The target was the MRH domain of human glucosidase 2 subunit beta: SQCYELTTNEYVYRLCPFKLVSQKPKLGGSPTSLGTWGSWIGPDHDKFSAMKYEQGTGCWQGPNRSTTVRLLCGKETMVTSTTEPSRCEYLMELMTPAACPE

The starting antibody Fv, numbered sequentially along each chain, was: VH: QVQLQQSGPRLVRPSQTLSLTCAISGDSVSTSGAFWSWIRQSPSRGLEWLGRTFYRSSWSNDYAVSVKSRITVNPDTSRNQFTLQLNSVTPEDTALYYCARSFRGSGPLSLVFEYWGQGTLVTVSS VL: QSALTQPASVSGSPGQSITISCTGTSSDVGSMEFLSWYQQHPDKAPKVLLYEVSARASGVSSRFSGSKSGNTASLTISGLQAEDQADYHCSSLADLTSFVFGGGTKLTVL

In silico complex, binder last:
């Protein structure tokens, strides 16, 4: 199965669907788990629009790392952003044509 | 109703390119919401999804990792068909090849292969 | 080796119920929500029976039902009939863009 990566200035973020989200320092070092596959958490009318990865590596003064992956319409399948809106709680956006409305 | 009619050679020599065509009637290859796939079947590996083409504002493709380096699936809107090209074949590519249309179930990731072509047995041999 | 494991064969007598299992790895739990079942008679293309675990395709008898528990999906055929003798394949989303099929189960009706 395929994984998708986003390289930023400091980290390479990696999404392996239904397995793991991780980050690895761009300049070397061991990857850190940002969560393992949990469940679909989209709203009732669009349940399969968001994935939750949870129980990642422990976090100083925060919850264990977790990631919400939002599936968005786009022309190809790729991770387009990863942010950390709350300490050790990550938000990743994955663009894919499969998420486009009919 | 939607019908898929396959054509192409039944014998291909090793290292050559396997090419198959799936002609569509009762629907358009560019129909929004439809996905056009190639699936093959062999005794040793069973059914294998190979890849698809589909239209969402532009043409897109998805390919199985196992064949991604060798496969191309192309639409042909003028003839209302889509094709499979599989390069550098070996005897392990011997299989019964199907084309199929899939349609989404309750969401875009929930696909149902509702219409299948008749199948084309392709033998890869010297 | 498929990521979806099915028994190679099952058998039953007319009128009985039988169940065919399809088991994925723990990494396939999300894809199991999109689990589909196909029936294939000899020399014929597969025909969809169920999708999304338990939804019946149009025209499929209510004798065919599906369920899921953890990483195992099950197809149950009640009131077994001679024409149910066929191969049965499960399939699911392998990742966000590709699909896998189980190895198939040959059902023999005795």
């Amino acid at each position: 199965s395929q994984c998708y990566e986003l390289t930023t200035n400091e980290y390479v973020y990696r999404l392996c669907p239904f397995k793991l989200v991780s980050q690895k320092p761009k300049l070397g070092g061991s990857p850190t788990s940002l969560g393992t596959w949990g469940s679909w958490i989209g709203p009732d009318h669009d349940k399969f629009s968001a994935m939750k990865y949870e129980q990642g590596t422990g976090c100083w003064q925060g919850p264990n790392r977790s990631t919400t992956v939002r599936l968005l319409c786009g022309k190809e399948t790729m991770v387009t952003s990863t942010t950390e809106p709350s300490r050790c709680e990550y938000l990743m956006e994955l663009m894919t044509p499969a998420a486009c409305p009919e | 109703q939607v019908q898929l009619q396959q054509s192409g050679p039944r014998l291909v020599r090793p290292s050559q390119t396997l090419s198959l065509t799936c002609a569509i009637s009762g629907d358009s290859v560019s129909t929004s919401g439809a996905f056009w796939s190639w699936i093959r079947q062999s005794p040793s590996r069973g059914l294998e999804w190979l890849g698809r083409t589909f239209y969402r504002s532009s043409w897109s493709n998805d390919y199985a990792v196992s064949v991604k380096s060798r496969i191309t699936v192309n639409p042909d809107t003028s003839r209302n068909q889509f094709t499979l090209q599989l390069n550098s074949v070996t005897p392990e590519d011997t299989a019964l090849y199907y084309c199929a249309r899939s349609f989404r179930g309750s969401g875009p990731l929930s696909l149902v292969f509702e219409y299948w072509g008749q199948g084309t047995l392709v033998t890869v041999s010297s | 080796q498929s990521a979806l494991t099915q028994p190679a064969s099952v058998s039953g007598s007319p009128g009985q119920s039988i169940t065919i299992s399809c088991t994925g790895t723990s990494s396939d739990v999300g894809s199991m929500e999109f689990l589909s079942w196909y029936q294939q008679h000899p020399d014929k293309a597969p025909k969809v029976l169920l999708y999304e675990v338990s939804a019946r395709a149009s025209g499929v008898s209510s004798r065919f039902s599906g369920s899921k528990s953890g990483n195992t999906a099950s197809l149950t055929i009640s009131g077994l009939q001679a024409e149910d003798q066929a191969d049965y394949h499960c399939s699911s989303l392998a990742d966000l863009t590709s699909f896998v099929f189980g190895g198939g189960t040959k059902l023999t009706v005795l």

All structures and effects described here were predicted by computation and assessed at the modelled interface, not measured.

The first mutant combined VH Ser32His with VL Leu93Val/Thr97His. In the starting design, which served as the initial template, VH Ser32 in CDR-H1 grazed target Glu102, while VL Leu93 and Thr97 in CDR-L3 rested against target Phe18 and Thr77, respectively. The combination was predicted to diminish binding slightly and was not kept. VH His32 found no stable partner, VL Val93 still met target Phe18, and VL His97 added a hydrogen bond to target Thr77. Elsewhere, CDR-H2 gained a hydrogen bond to the backbone of target Pro97 but lost its packing against that residue and target Cys100. This loss may have outweighed the gains, although it could not be assigned to any one swap.

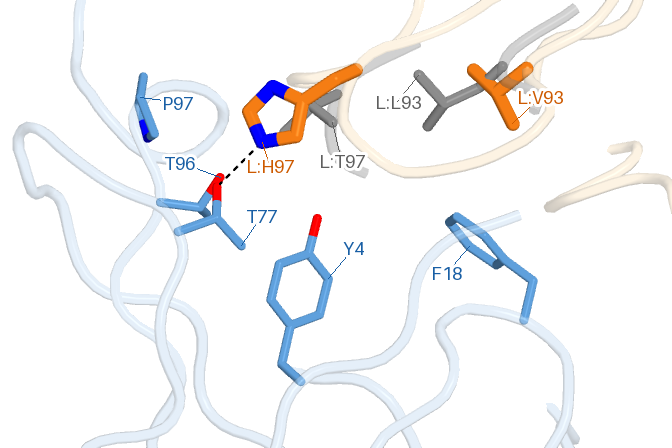
VL Leu93Val/Thr97His near target Phe18 and Thr77, with old side chains in gray, new ones in orange and target residues in blue. Dashes in these pictures mark polar contacts in a single prediction; the text counts only contacts that most of the models share.

VL Phe34Leu altered a CDR-L1 residue whose ring lay against target Trp40 and Phe48. This swap was expected to enhance affinity, and the mutant became the template. The leucine retained both aromatic partners. Around it the interface shifted: VH Phe35 reached target Ala98, VH Arg104 moved its salt bridge from target Glu102 to target Asp46, and VL Asp95 lost a hydrogen bond to the backbone of target Gln2. A smaller, more flexible hydrophobic side chain may have fitted the target's rings more easily and let neighboring loops settle differently.

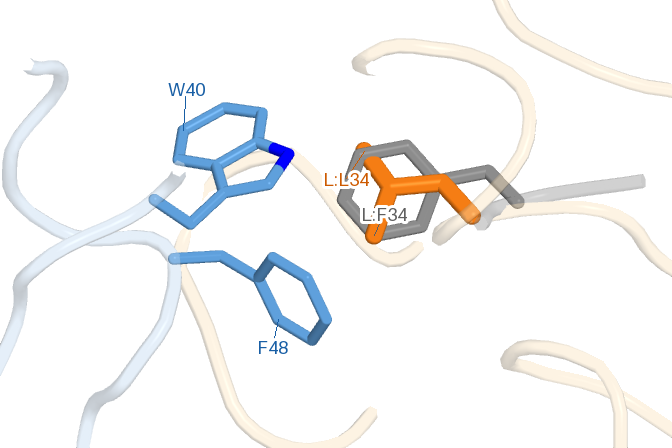
VL Phe34Leu beside target Trp40 and Phe48.

In the same loop, VL Gly30Val replaced a glycine whose backbone was hydrogen-bonded to target Trp40. The mutant was predicted to boost binding and was carried forward as the template. The valine itself only brushed target Phe18, but VL Ser31 took over the hydrogen bond to target Trp40, the backbone of VL Asp95 bonded to target Tyr4, and VH Phe54 reached target Ala98. The benefit therefore seemed to come from an adjustment of this particular template's pose more than from burial of the valine.

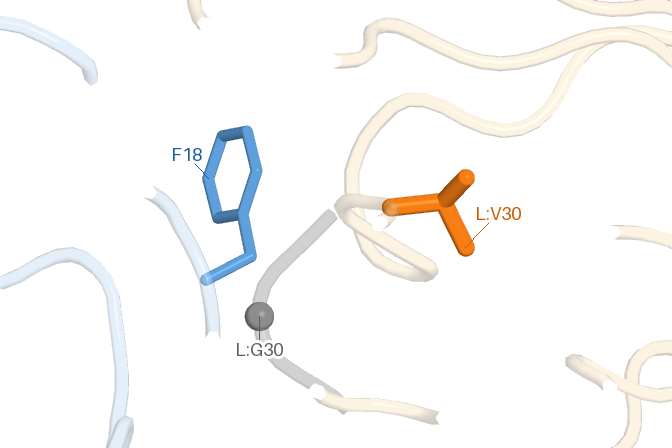
VL Gly30Val near target Phe18, with the previous binder superimposed on the new pose.

VH Pro108Gly removed a CDR-H3 proline ring that sat against target Ala99. Predicted affinity was essentially unchanged, and the template was retained. The glycine backbone formed a hydrogen bond to target Asp46, VH Leu109 made a main-chain hydrogen bond with target Phe48, and VH Arg104 bonded to the backbone of target Ala98 and Cys100. Glycine permits conformations that proline forbids, but the cost of ordering a more flexible loop may have cancelled the value of these bonds.

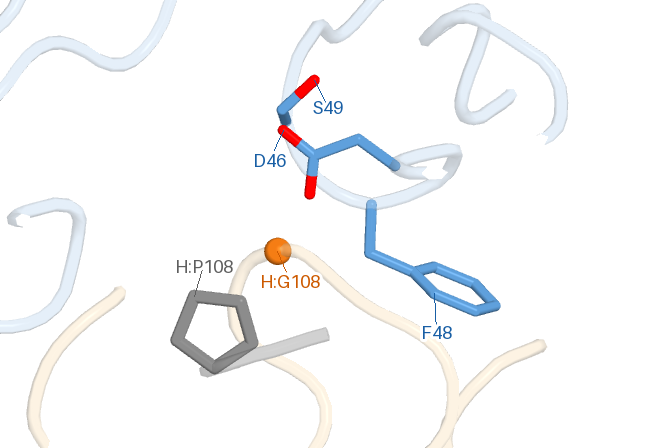
VH Pro108Gly with target Asp46, Phe48 and Ser49, the previous binder overlaid on the new pose.

The next mutant joined VH Pro108Gly to VL Ala55Glu/Phe99Leu. The proline contacted target Ala99, whereas neither VL Ala55 in CDR-L2 nor VL Phe99 in CDR-L3 consistently touched the target. Together the swaps were expected to reduce affinity, so they were dropped. VH Gly108 again bonded to target Asp46, and the new VL side chains stayed clear of the target. However, VL Asp95 lost contacts with target Gln2 and Tyr4, and VL Leu96 left target Phe18. Because the glycine alone had been neutral, one or both VL swaps were probably responsible, perhaps by changing how CDR-L3 was supported.

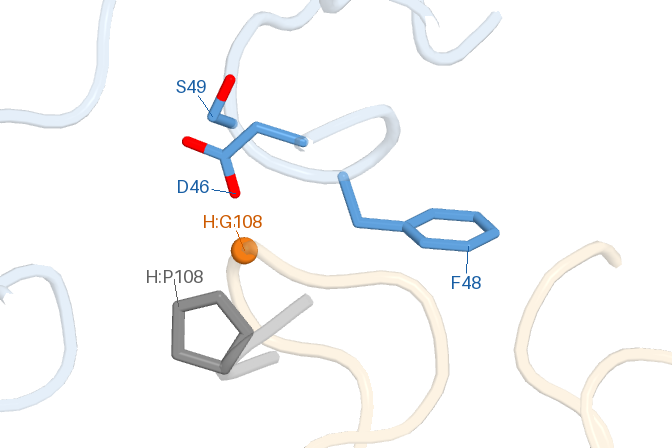
VH Pro108Gly near target Asp46, Phe48 and Ser49, with the previous binder placed on this mutant's pose.

VH Phe54Tyr added a hydroxyl to a CDR-H2 ring that leaned on target Pro97 and Ala98. The swap was predicted to diminish binding, and the template kept its phenylalanine. The tyrosine touched the same residues, while VH Phe35 lost target Ala98 and VH Ser32 gained a hydrogen bond to the backbone of target Glu102. The hydroxyl found no hydrogen-bonding partner on the target, so it may have been costly to place beside this nonpolar helical patch.

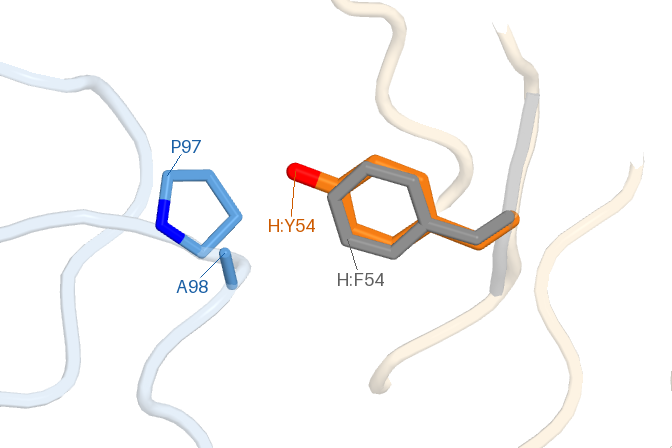
VH Phe54Tyr against target Pro97 and Ala98.

VH Gly107Ser/Pro108Gly/Leu111Thr changed three CDR-H3 residues, of which only the proline had a persistent partner, target Ala99. Binding was predicted to stay about the same, and the mutant was not adopted. VH Gly108 now formed a main-chain hydrogen bond with target Ala98, VH Ser107 skimmed target Phe48, and VH Thr111 made no lasting contact. New hydrogen bonds to the backbone of target Lys75 and Glu102 appeared to be offset by packing lost at target Ala98 and Cys100.

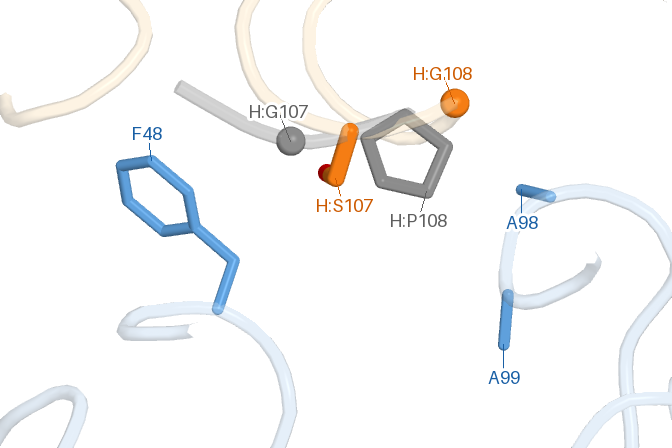
VH Gly107Ser/Pro108Gly beside target Phe48, Ala98 and Ala99.

A related mutant carried VH Gly107Ser/Pro108Gly/Val112Pro. Again the old proline touched target Ala99, while VH Gly107 and Val112 had no regular contact with the target. This set was expected to enhance affinity slightly and became the template. VH Ser107 and Gly108 behaved as in the preceding mutant, and VH Pro112 did not engage the target. Some packing on target Pro97 and Ala98 was lost, but VH Arg56 bonded to the backbone of target Pro101, and VH Arg104 bonded to that of target Cys100 while lying along target Glu102. The new proline may have restrained the loop in a useful shape, although it was never tested alone and this mutant also retained VH Leu111.

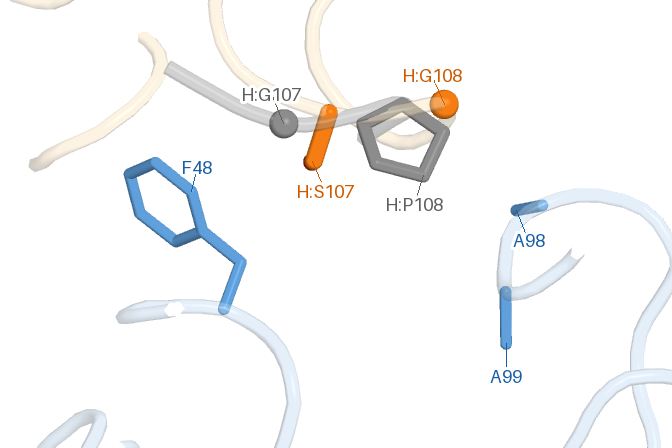
VH Gly107Ser/Pro108Gly shown with target Phe48, Ala98 and Ala99.

VL Asp95Asn neutralized a CDR-L3 residue that lay against target Gln2, hydrogen-bonded to its backbone, and used its own backbone to bond to target Tyr4. No appreciable change in affinity was expected, and the aspartate stayed. The asparagine preserved these interactions and added a hydrogen bond to the side chain of target Gln2. The position thus seemed to depend little on charge, and the extra bond may have done no more than replace one with water.

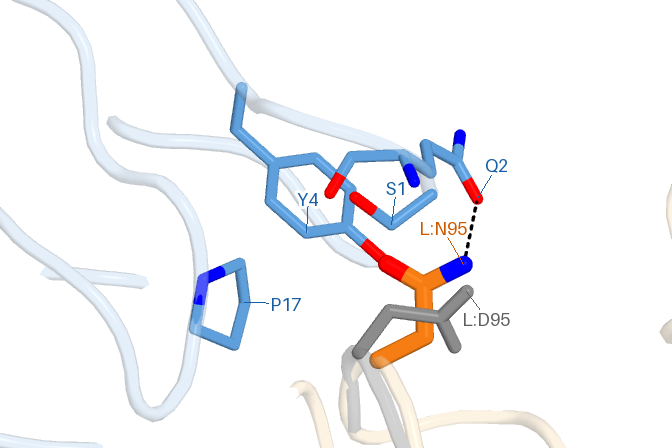
VL Asp95Asn among target Ser1, Gln2, Tyr4 and Pro17.

VL Val30Gly restored the original glycine in place of a valine that made only glancing contact with target Phe18. The reversion left predicted binding about level, so the template kept the valine. The glycine backbone regained its hydrogen bond to target Trp40 as VL Ser31 gave up its own. These arrangements appeared interchangeable here, suggesting that the valine's earlier advantage had depended on the CDR-H3 sequence present at the time.

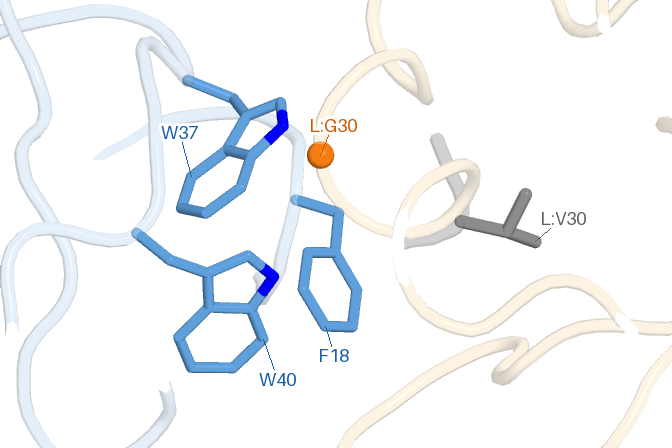
VL Val30Gly near target Phe18, Trp37 and Trp40, with the previous binder aligned to the new pose.

VL Glu33Asn shortened and neutralized a CDR-L1 side chain that stretched across target Trp40 and Phe48. It was expected to reduce affinity and was set aside. The asparagine reached only target Trp40. Salt bridges formed elsewhere, from VL Glu52 to target Lys47 and from VH Arg56 to target Glu102, but did not compensate. The glutamate's length probably helped it cover both rings, and its charge may also have mattered, since it paired with target Lys47 in several other models.

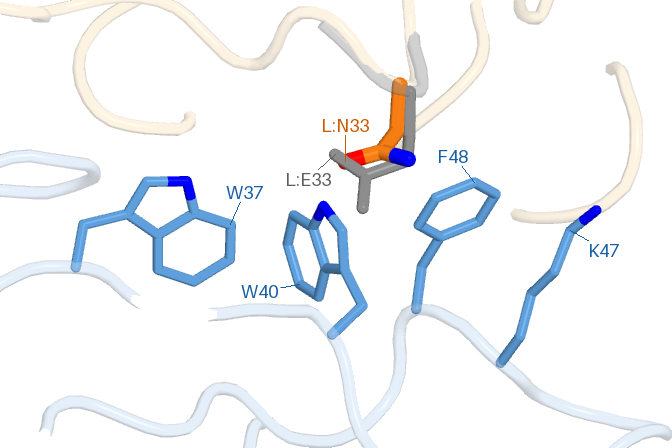
VL Glu33Asn with target Trp37, Trp40, Lys47 and Phe48.

VH Arg104Met replaced the CDR-H3 arginine that hydrogen-bonded to the backbone of target Cys100 and lay against target Glu102 in a salt bridge. The swap was predicted to diminish binding slightly, leaving the template as it was. The methionine maintained the packing on target Glu102 but made neither polar interaction. The penalty may have been small because VH Ser32 picked up a hydrogen bond to target Glu102 and VH Arg56 shifted to bond with the backbone of target Pro97 and Cys100.

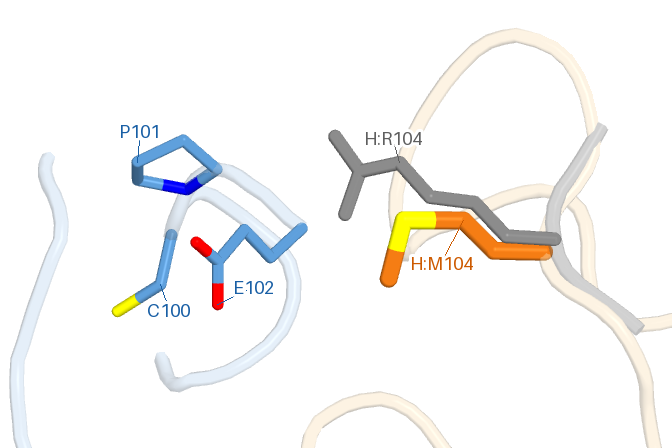
VH Arg104Met alongside target Cys100, Pro101 and Glu102.

Another mutant paired VH Arg56Phe/Gly108Pro with VL Leu93Ile. In the template, VH Arg56 in CDR-H2 touched target Cys100 and bonded to the backbone of target Pro101, VH Gly108 shared a main-chain hydrogen bond with target Ala98, and VL Leu93 contacted target Phe18. The combination was expected to reduce affinity greatly and was discarded. VH Phe56 lay against target Cys73, Cys100 and Pro101, VH Pro108 met target Ala99 and Cys100, and VL Ile93 stayed on target Phe18. Both VH positions had lost their hydrogen bonds, and CDR-L3 loosened at target Gln2 and Leu94. Nonpolar packing was plausibly a poor substitute for bonds to the target's backbone, but the share of each swap could not be separated.

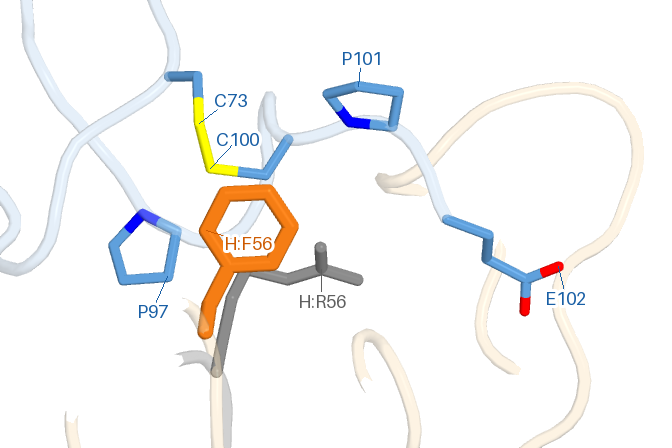
VH Arg56Phe near target Cys73, Cys100 and Pro101.

VH Ser106Gln was combined with VL Leu34Phe/Leu93Ile. VH Ser106 in CDR-H3 lay just within reach of target Phe48, VL Leu34 rested on that same ring, and VL Leu93 met target Phe18. This mutant was predicted to diminish binding and did not replace the template. VH Gln106 had no stable partner, and VL Ile93 only grazed target Phe18. VL Phe34 contacted target Trp40 and Phe48, but VL Glu33 lost the former and VH Leu109 the latter. The larger ring may have crowded its neighbors, consistent with the earlier preference for leucine, although the other swaps could also have contributed.

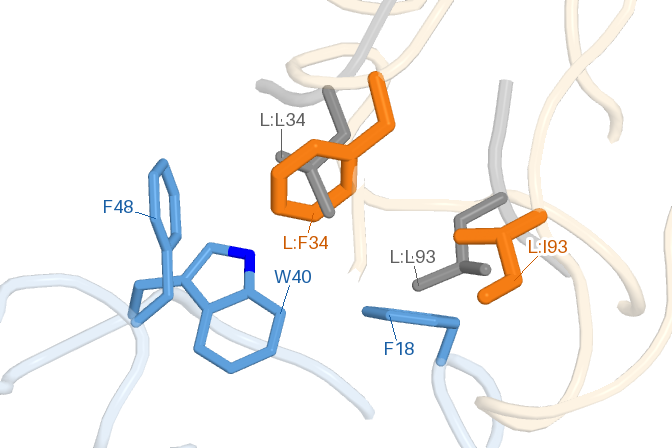
VL Leu34Phe/Leu93Ile with target Phe18, Trp40 and Phe48.

The best design overall carried VH Gly107Ser/Pro108Gly/Val112Pro and VL Gly30Val/Phe34Leu. Its interface was modelled with confidence, and together these swaps were predicted to boost binding greatly over the starting design. Its sequence was: VH: QVQLQQSGPRLVRPSQTLSLTCAISGDSVSTSGAFWSWIRQSPSRGLEWLGRTFYRSSWSNDYAVSVKSRITVNPDTSRNQFTLQLNSVTPEDTALYYCARSFRGSSGLSLPFEYWGQGTLVTVSS VL: QSALTQPASVSGSPGQSITISCTGTSSDVVSMELLSWYQQHPDKAPKVLLYEVSARASGVSSRFSGSKSGNTASLTISGLQAEDQADYHCSSLADLTSFVFGGGTKLTVL

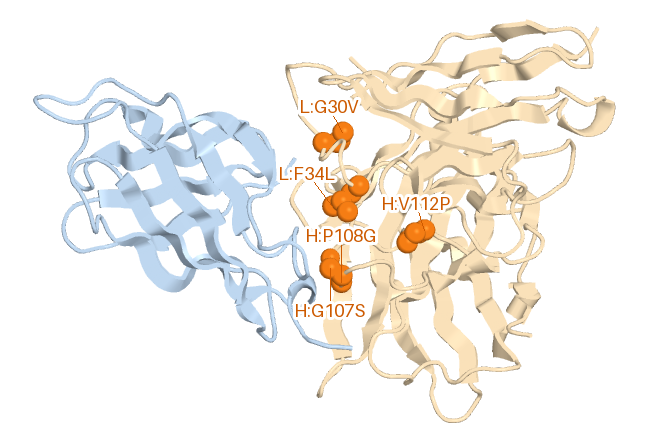
The whole final complex, with the target in pale blue, the binder in pale orange and side chains that differ from the start as orange spheres.

Overall, the predictions favored a binder that covered the target's aromatic residues with mostly aliphatic surfaces and offered hydrogen bonds to its terminal segments. Target Phe18 was met by VL Val29, Ser31, Leu93 and Leu96, and the patch formed by target Trp40 and Phe48 by VH Leu109, VL Glu33 and VL Leu34. Leucine was preferred to phenylalanine at VL position 34, and the longer, charged glutamate to asparagine at VL position 33. Along target Pro97 to Glu102, the favored arrangement used a nonpolar ring at VH position 54 and arginines at VH positions 56 and 104 that could reach the backbone. Glycine at VH position 108 supplied a main-chain bond but brought no predicted gain alone. Either aspartate or asparagine at VL position 95 served target Gln2 and Tyr4, and valine's advantage at VL position 30 depended on context. The predictions argued against adding a hydroxyl to VH Phe54, trading hydrogen bonds to the target's C-terminal segment for hydrophobic bulk, and assuming that residues without target contacts could be swapped freely.